User: The target is a DUF1795 domain-containing protein from Chlamydomonadales.

Target sequence: MLALQRNRCATFAGHTGVPRSRLSVIRSAALGNSISTRPLVLHAGETTLSVPLTSDEAQQLQAAFQQLFQTFAEKQKAQRPKRWDMMEWRHVTDQVGMEVFCNPNAHSTAFDAKLLITVWSQQQGGLRVTTEARLSAVTSDLDNYLQG

Starting minibinder: MSEIEKLVREIFPNYEIVDFYYNPENGVYSFDMVPKSADEDDPDVKFDFVILHARKDENGNYRFLLLYPPKGSDKMNYKPLQSADELIAFVRQ

All structures and binding effects here are computed predictions, not measurements.

True or false: N23D/R55K is predicted to bind less tightly than its parent, the starting design.

Reply: True, much less tightly. In the parent, binder N23 on strand 1 grazes target Q76, while R55 on strand 3 rests against target F111 and forms a salt bridge with D112. The variant has no reliable pose, so neither substitution can be singled out.

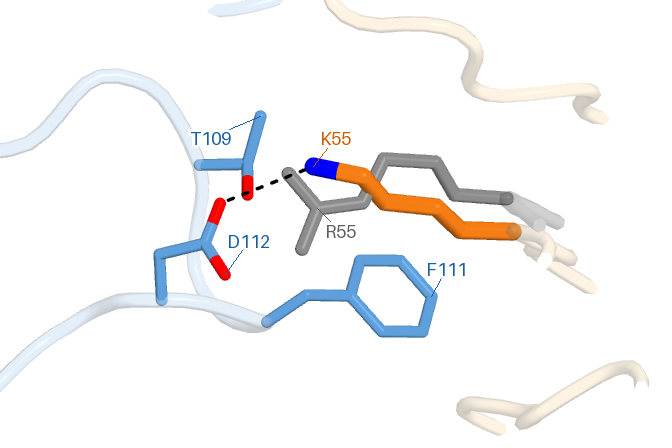
R55K beside target T109, F111 and D112, with the old side chain gray, the new one orange and target residues blue. These views use one predicted model apiece and draw its polar contacts as dashes; the text goes by what most predictions agree on, which may be fewer bonds.

User: Characterise the binding outcome of D32S/R55K.

Reply: Impaired binding is predicted. Binder K55 keeps the arginine's contacts, but neutral S32 on strand 2 gives up a salt bridge to target K77. Binder D19 loses its bridge to that lysine too, so poorer charge pairing is a plausible cause.

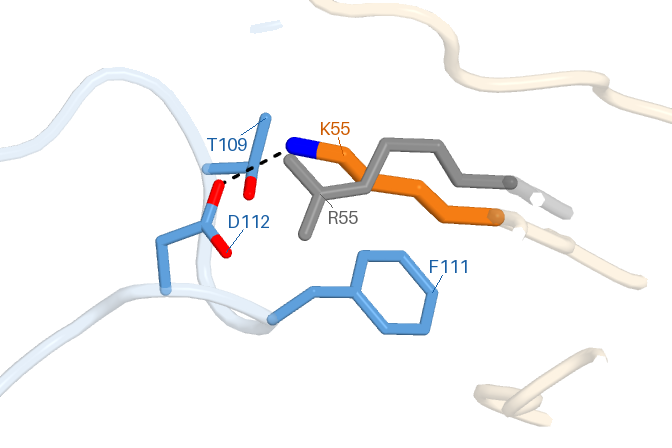
R55K beside target T109, F111 and D112.

User: Is S30E/Y78I a better binder than the parent?

Reply: No, it is predicted to be poorer. Binder E30 gains a salt bridge to target K77, and I78 on strand 5 meets target F65, Q66, F69 and T139, as tyrosine does. However, the pose shifts and binder H53 leaves target Q76. The smaller isoleucine may fill its partly aromatic patch less well.

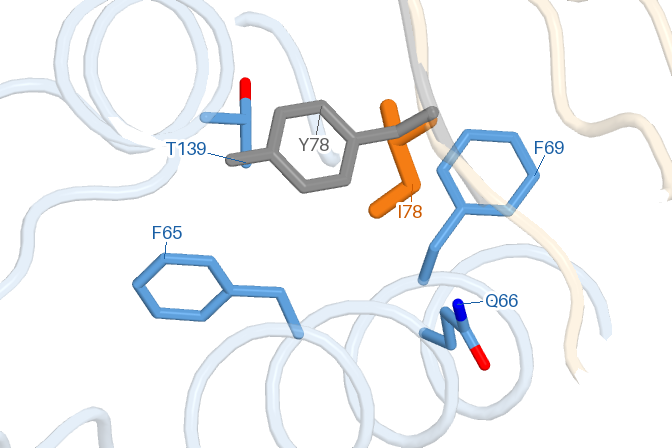
Y78I with target F65, Q66, F69 and T139, the old binder overlaid on the new pose.

User: Up, down or flat: how does H53L/M76Y affect binding?

Reply: Flat, as modelled. On strand 3, leucine keeps the histidine's contact with target F111 but loses A73 and Q76. Binder Y76, in a loop, reaches target F69, Q70 and A73, whereas methionine makes little contact. The pose shifts and binder D19 and N26 lose their polar links, so gains and losses may cancel.

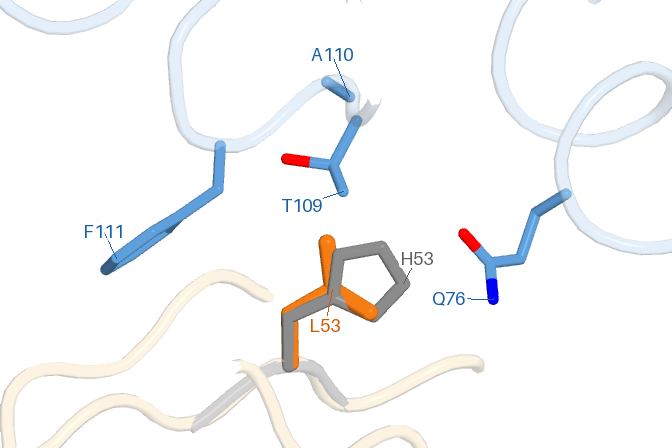
H53L with target Q76, T109, A110 and F111, the old binder overlaid on the new pose.

User: True or false: N23I/K75M binds less tightly than the parent.

Reply: True, by a large predicted margin. In the parent, binder N23 only brushes target Q76, and binder K75 skims target Q67 and Q70. Such light contacts do not explain why the variant lacks a dependable pose.

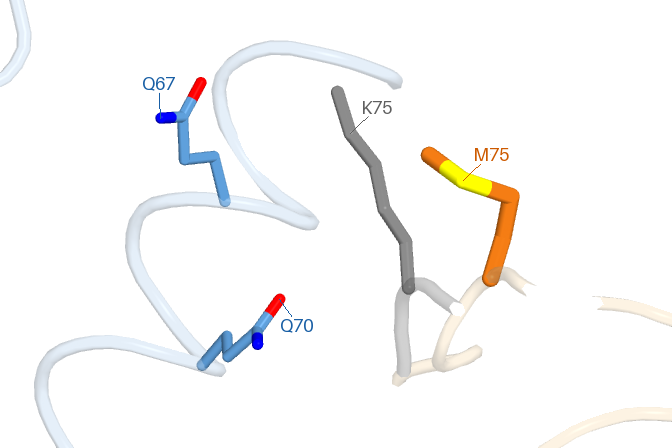
K75M near target Q67 and Q70, the variant overlaid on the parent's pose.

User: How would you characterise binding for D32E/H53Y?

Reply: Severely impaired in the prediction, with no trustworthy pose. In the parent, binder D32 pairs with target K77, and binder H53 fits against target A73, Q76 and F111. Both replacements are larger, so crowding is possible at either site.

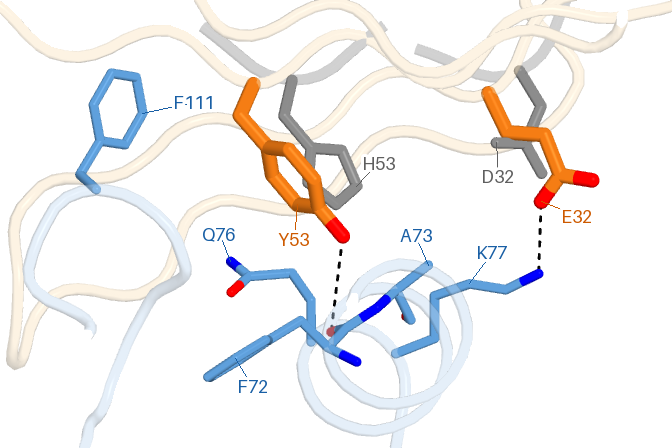
H53Y and D32E with target F72, A73, Q76, K77 and F111.

User: Does F64W/K79R make a better binder?

Reply: No, it is predicted to be on par with the parent. Binder position 64 hardly reaches target F111 with either ring, and K79R loses only a marginal contact with target D143. These conservative changes leave the interface largely alone.

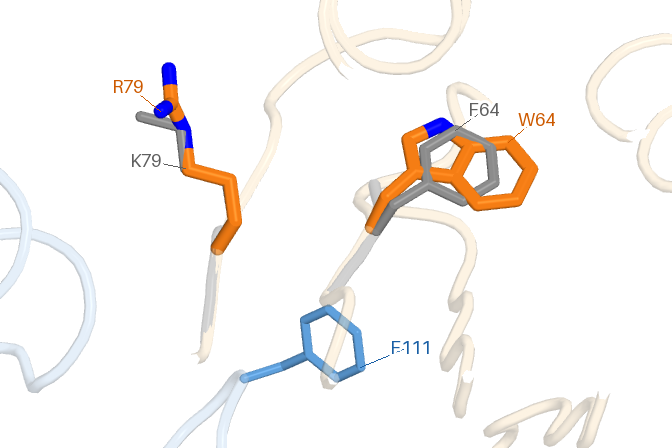
F64W and K79R with target F111, the old binder overlaid on the new pose.

User: Does N26L/A54Y send binding up, down or leave it flat?

Reply: Predicted binding goes sharply down, and the pose is uncertain. The parent's loop residue N26 hydrogen-bonds to target Q76 and lies against T109. A leucine side chain cannot make that bond. Binder A54 scarcely meets target F111, but a bulky tyrosine there might disturb strand 3.

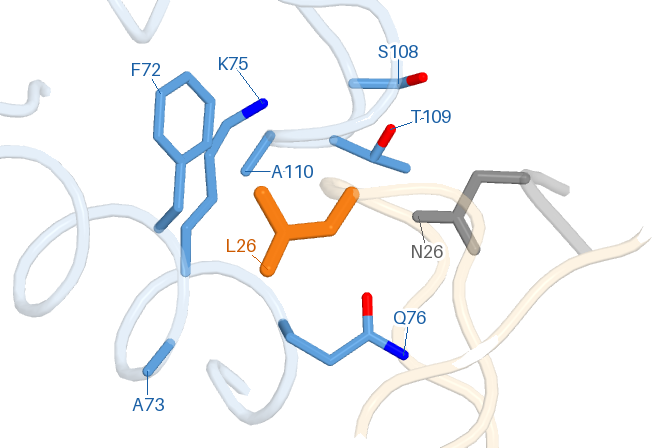
N26L near target Q76, S108 and T109, the variant overlaid on the parent's pose.

User: True or false: F49Y/P69V binds less tightly than the parent.

Reply: False; it is predicted to bind more tightly and becomes the parent. Neither binder position holds a steady target contact before or after, so contacts do not explain the gain. Valine suits a strand better than proline and might steady strand 4, but its effect is not separated from F49Y on strand 3.

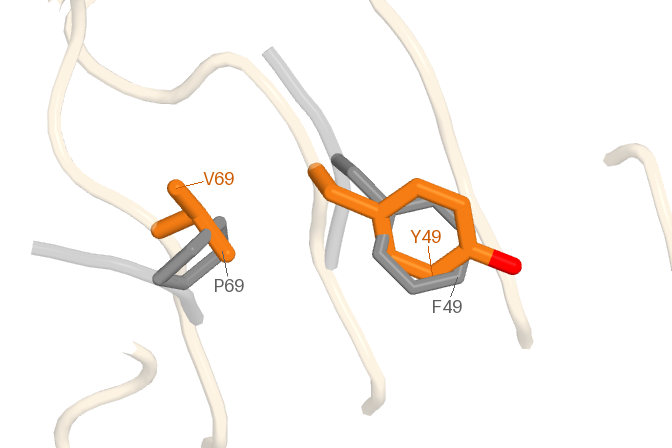
F49Y and P69V, with no target residue close enough to draw.

User: Characterise the effect of R55Q/L65G.

Reply: Modelled binding is impaired. Binder Q55 still touches target F111 but loses the salt bridge to D112. On strand 4, glycine removes the leucine side chain that covers target F69 and F111. The pose shifts and binder R63 takes over pairing with target D112, so lost hydrophobic packing may be the greater cost.

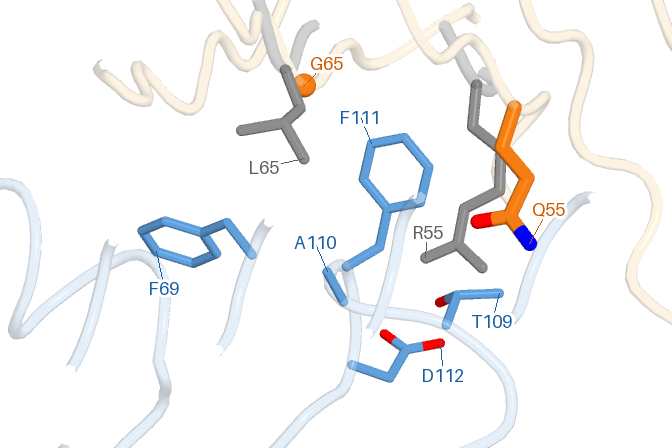
R55Q and L65G with target F69, F111 and D112.

User: Is S37E/M76K a better binder than the parent?

Reply: Yes, it is predicted to be far better, and both substitutions carry forward. Binder M76 simply leans on target Q70, whereas K76 lies along Q66 and Q70 and hydrogen-bonds to the latter. Binder I51 and H53 also gain target F69, and binder L65 gains target A110. Lysine's long chain and hydrogen-donating tip plausibly suit these glutamines. Binder loop position 37 makes no lasting contact either way, though it could contribute indirectly.

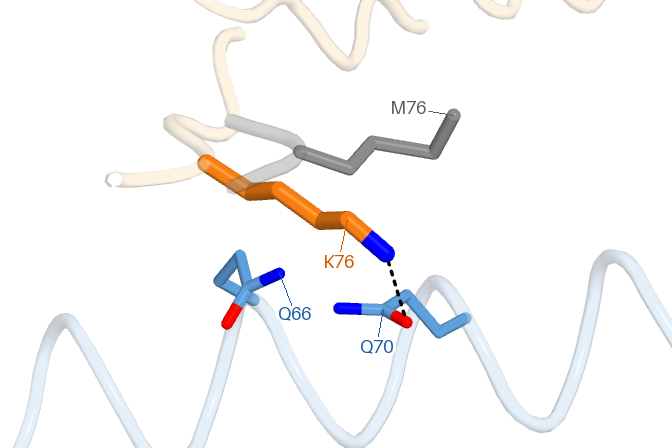
M76K beside target Q66 and Q70.

User: Up, down or flat for N26L/L65F?

Reply: Down, steeply, in the prediction. Binder L26 touches target S108 and T109 but forfeits the hydrogen bond to Q76. Binder F65 keeps the leucine's partners and adds target S136, yet binder I51 loses target F69 and binder K76 loses target Q70. New hydrogen bonds from binder N23 and Y78 apparently do not compensate.

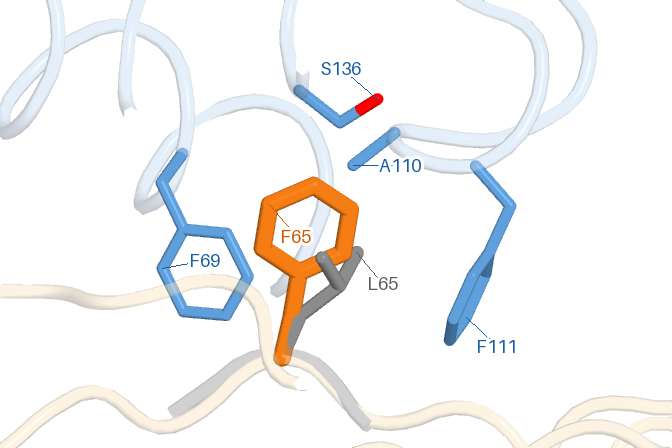
L65F with target F69, A110, F111 and S136.

User: True or false: S30K/K76S binds less tightly than the parent.

Reply: True; computed binding is much weaker, with no convincing pose. Serine is probably too short to reproduce binder K76's contacts with target Q66 and Q70. Binder S30 sits at the fringe of target Q76 and K77, where a lysine could meet charge repulsion.

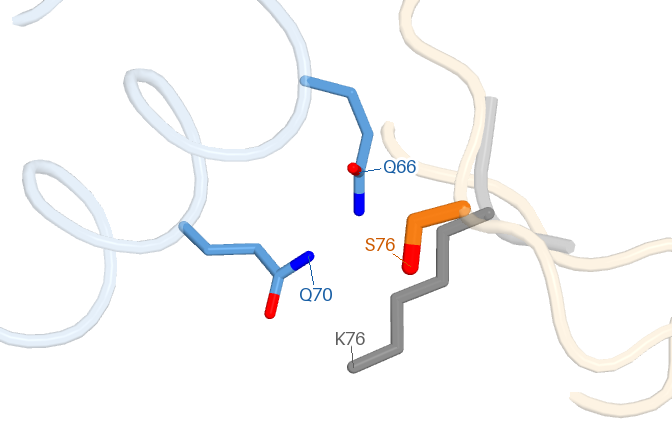
K76S near target Q66 and Q70, the variant overlaid on the parent's pose.

User: What is the binding outcome of I51V/F64P?

Reply: Greatly impaired binding is predicted, and the variant cannot be placed reliably. Valine shortens binder I51, which contacts target F69 and A73. Binder F64 only grazes target F111, but proline removes a backbone hydrogen-bond donor and could distort strand 4.

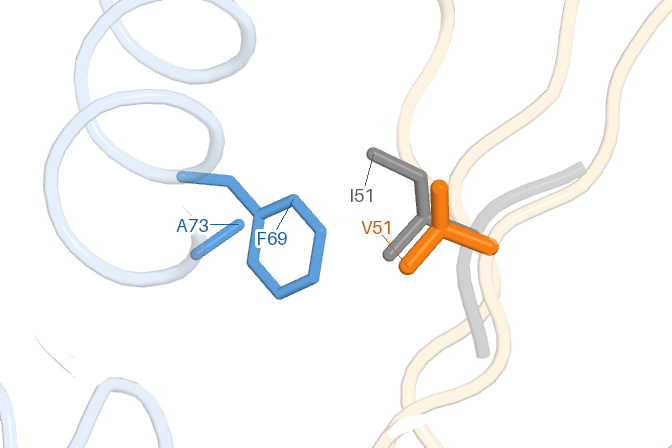
I51V near target F69 and A73, the variant overlaid on the parent's pose.

User: Would N26T/H53L bind better than the parent?

Reply: Yes, it is expected to, and it becomes the parent. Binder T26 preserves the hydrogen bond to target Q76 and the contact with T109, and adds S108. Binder L53 retains target A73 and F111 but releases F69 and Q76. Elsewhere, binder N23 bonds to the backbone of target Q76, and binder Y78 regains target Q62 and F65. These gains seem to outweigh the losses, which include binder K76's hydrogen bond to target Q70.

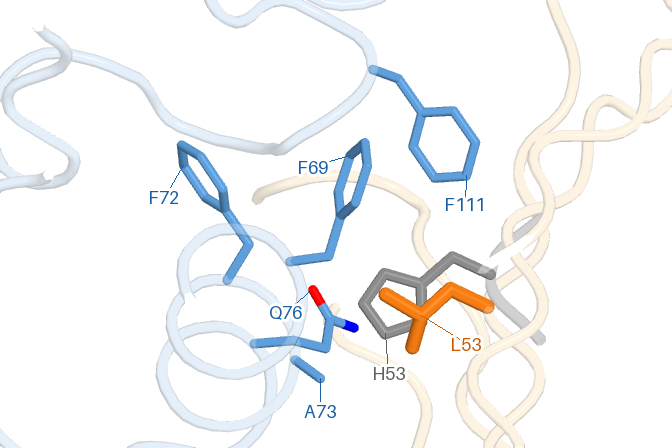
H53L with target F69, A73, Q76 and F111.

User: Up, down or flat: what does R55Y/F64W do to binding?

Reply: Flat, by prediction, so the parent stays. Binder Y55 keeps target F111 but loses the salt bridge to D112, binder W64 remains peripheral, and the pose shifts. That bridge appears dispensable here, perhaps because an aromatic ring suits target F111.

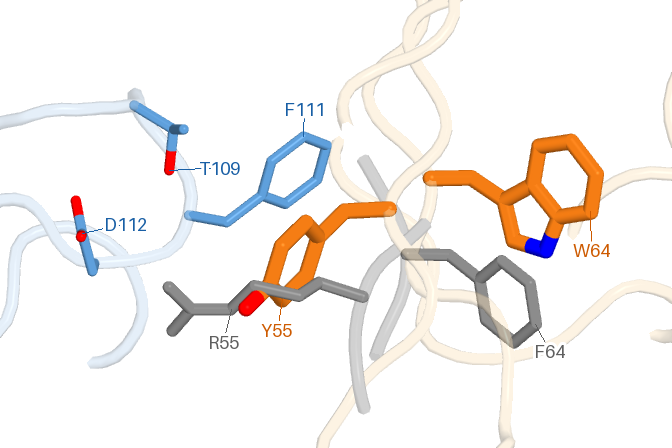
R55Y and F64W with target T109, F111 and D112.

User: True or false: N23D/Y78F binds less tightly than the parent.

Reply: True, far less tightly as modelled, with a shifted pose. Binder F78 keeps all the tyrosine's partners, but D23 loses the hydrogen bond to the backbone of target Q76. Aspartate lacks asparagine's donor group, which may explain the drop, although the missing tyrosine hydroxyl could also matter.

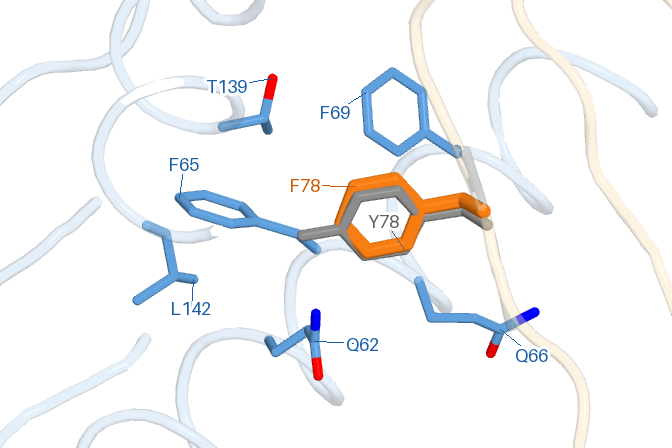
Y78F with target Q62, F65, Q66, F69 and T139.

User: Which design is best overall, and what does this target want from a binder?

Reply: The best carries N26T/S37E/F49Y/H53L/P69V/M76K. It is predicted to bind far better than the start, with a confidently modelled interface.

Final sequence: MSEIEKLVREIFPNYEIVDFYYNPETGVYSFDMVPKEADEDDPDVKFDYVILLARKDENGNYRFLLLYVPKGSDKKNYKPLQSADELIAFVRQ

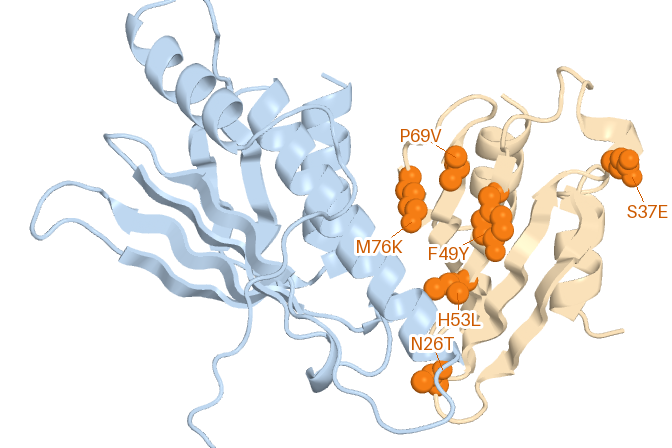
The final complex, with the target pale blue, the binder pale orange and side chains that differ from the start as orange spheres.

The predictions favor a sheet that lays hydrophobic side chains over target F69 and F111, using binder V28, L53, L65 and L67. Binder Y78 extends that cover to target Q62, F65, Q66 and T139. Binder R55 and R63 also flank target F111, and tyrosine is tolerated at position 55.

Around that core, they favor matched polar groups. Binder D19 and D32 pair with target K77, and binder K79 with target D143. Small, neutral hydrogen-bonders, binder N23 and T26, engage target Q76, with binder Y21 packed alongside. A lysine at binder position 76 reaches target Q66. Away from the interface, binder E37, Y49 and V69 are worth keeping, though contacts do not explain their value.

On the binder, the predictions argue against replacing N23, D32 or Y78, putting a charge at 30, or shortening I51 or K76. They also disfavor leucine at 26, tyrosine at 53 or 54, proline at 64, and glycine or phenylalanine at 65. Every substitution comes paired with another, so these single-position preferences remain inferences.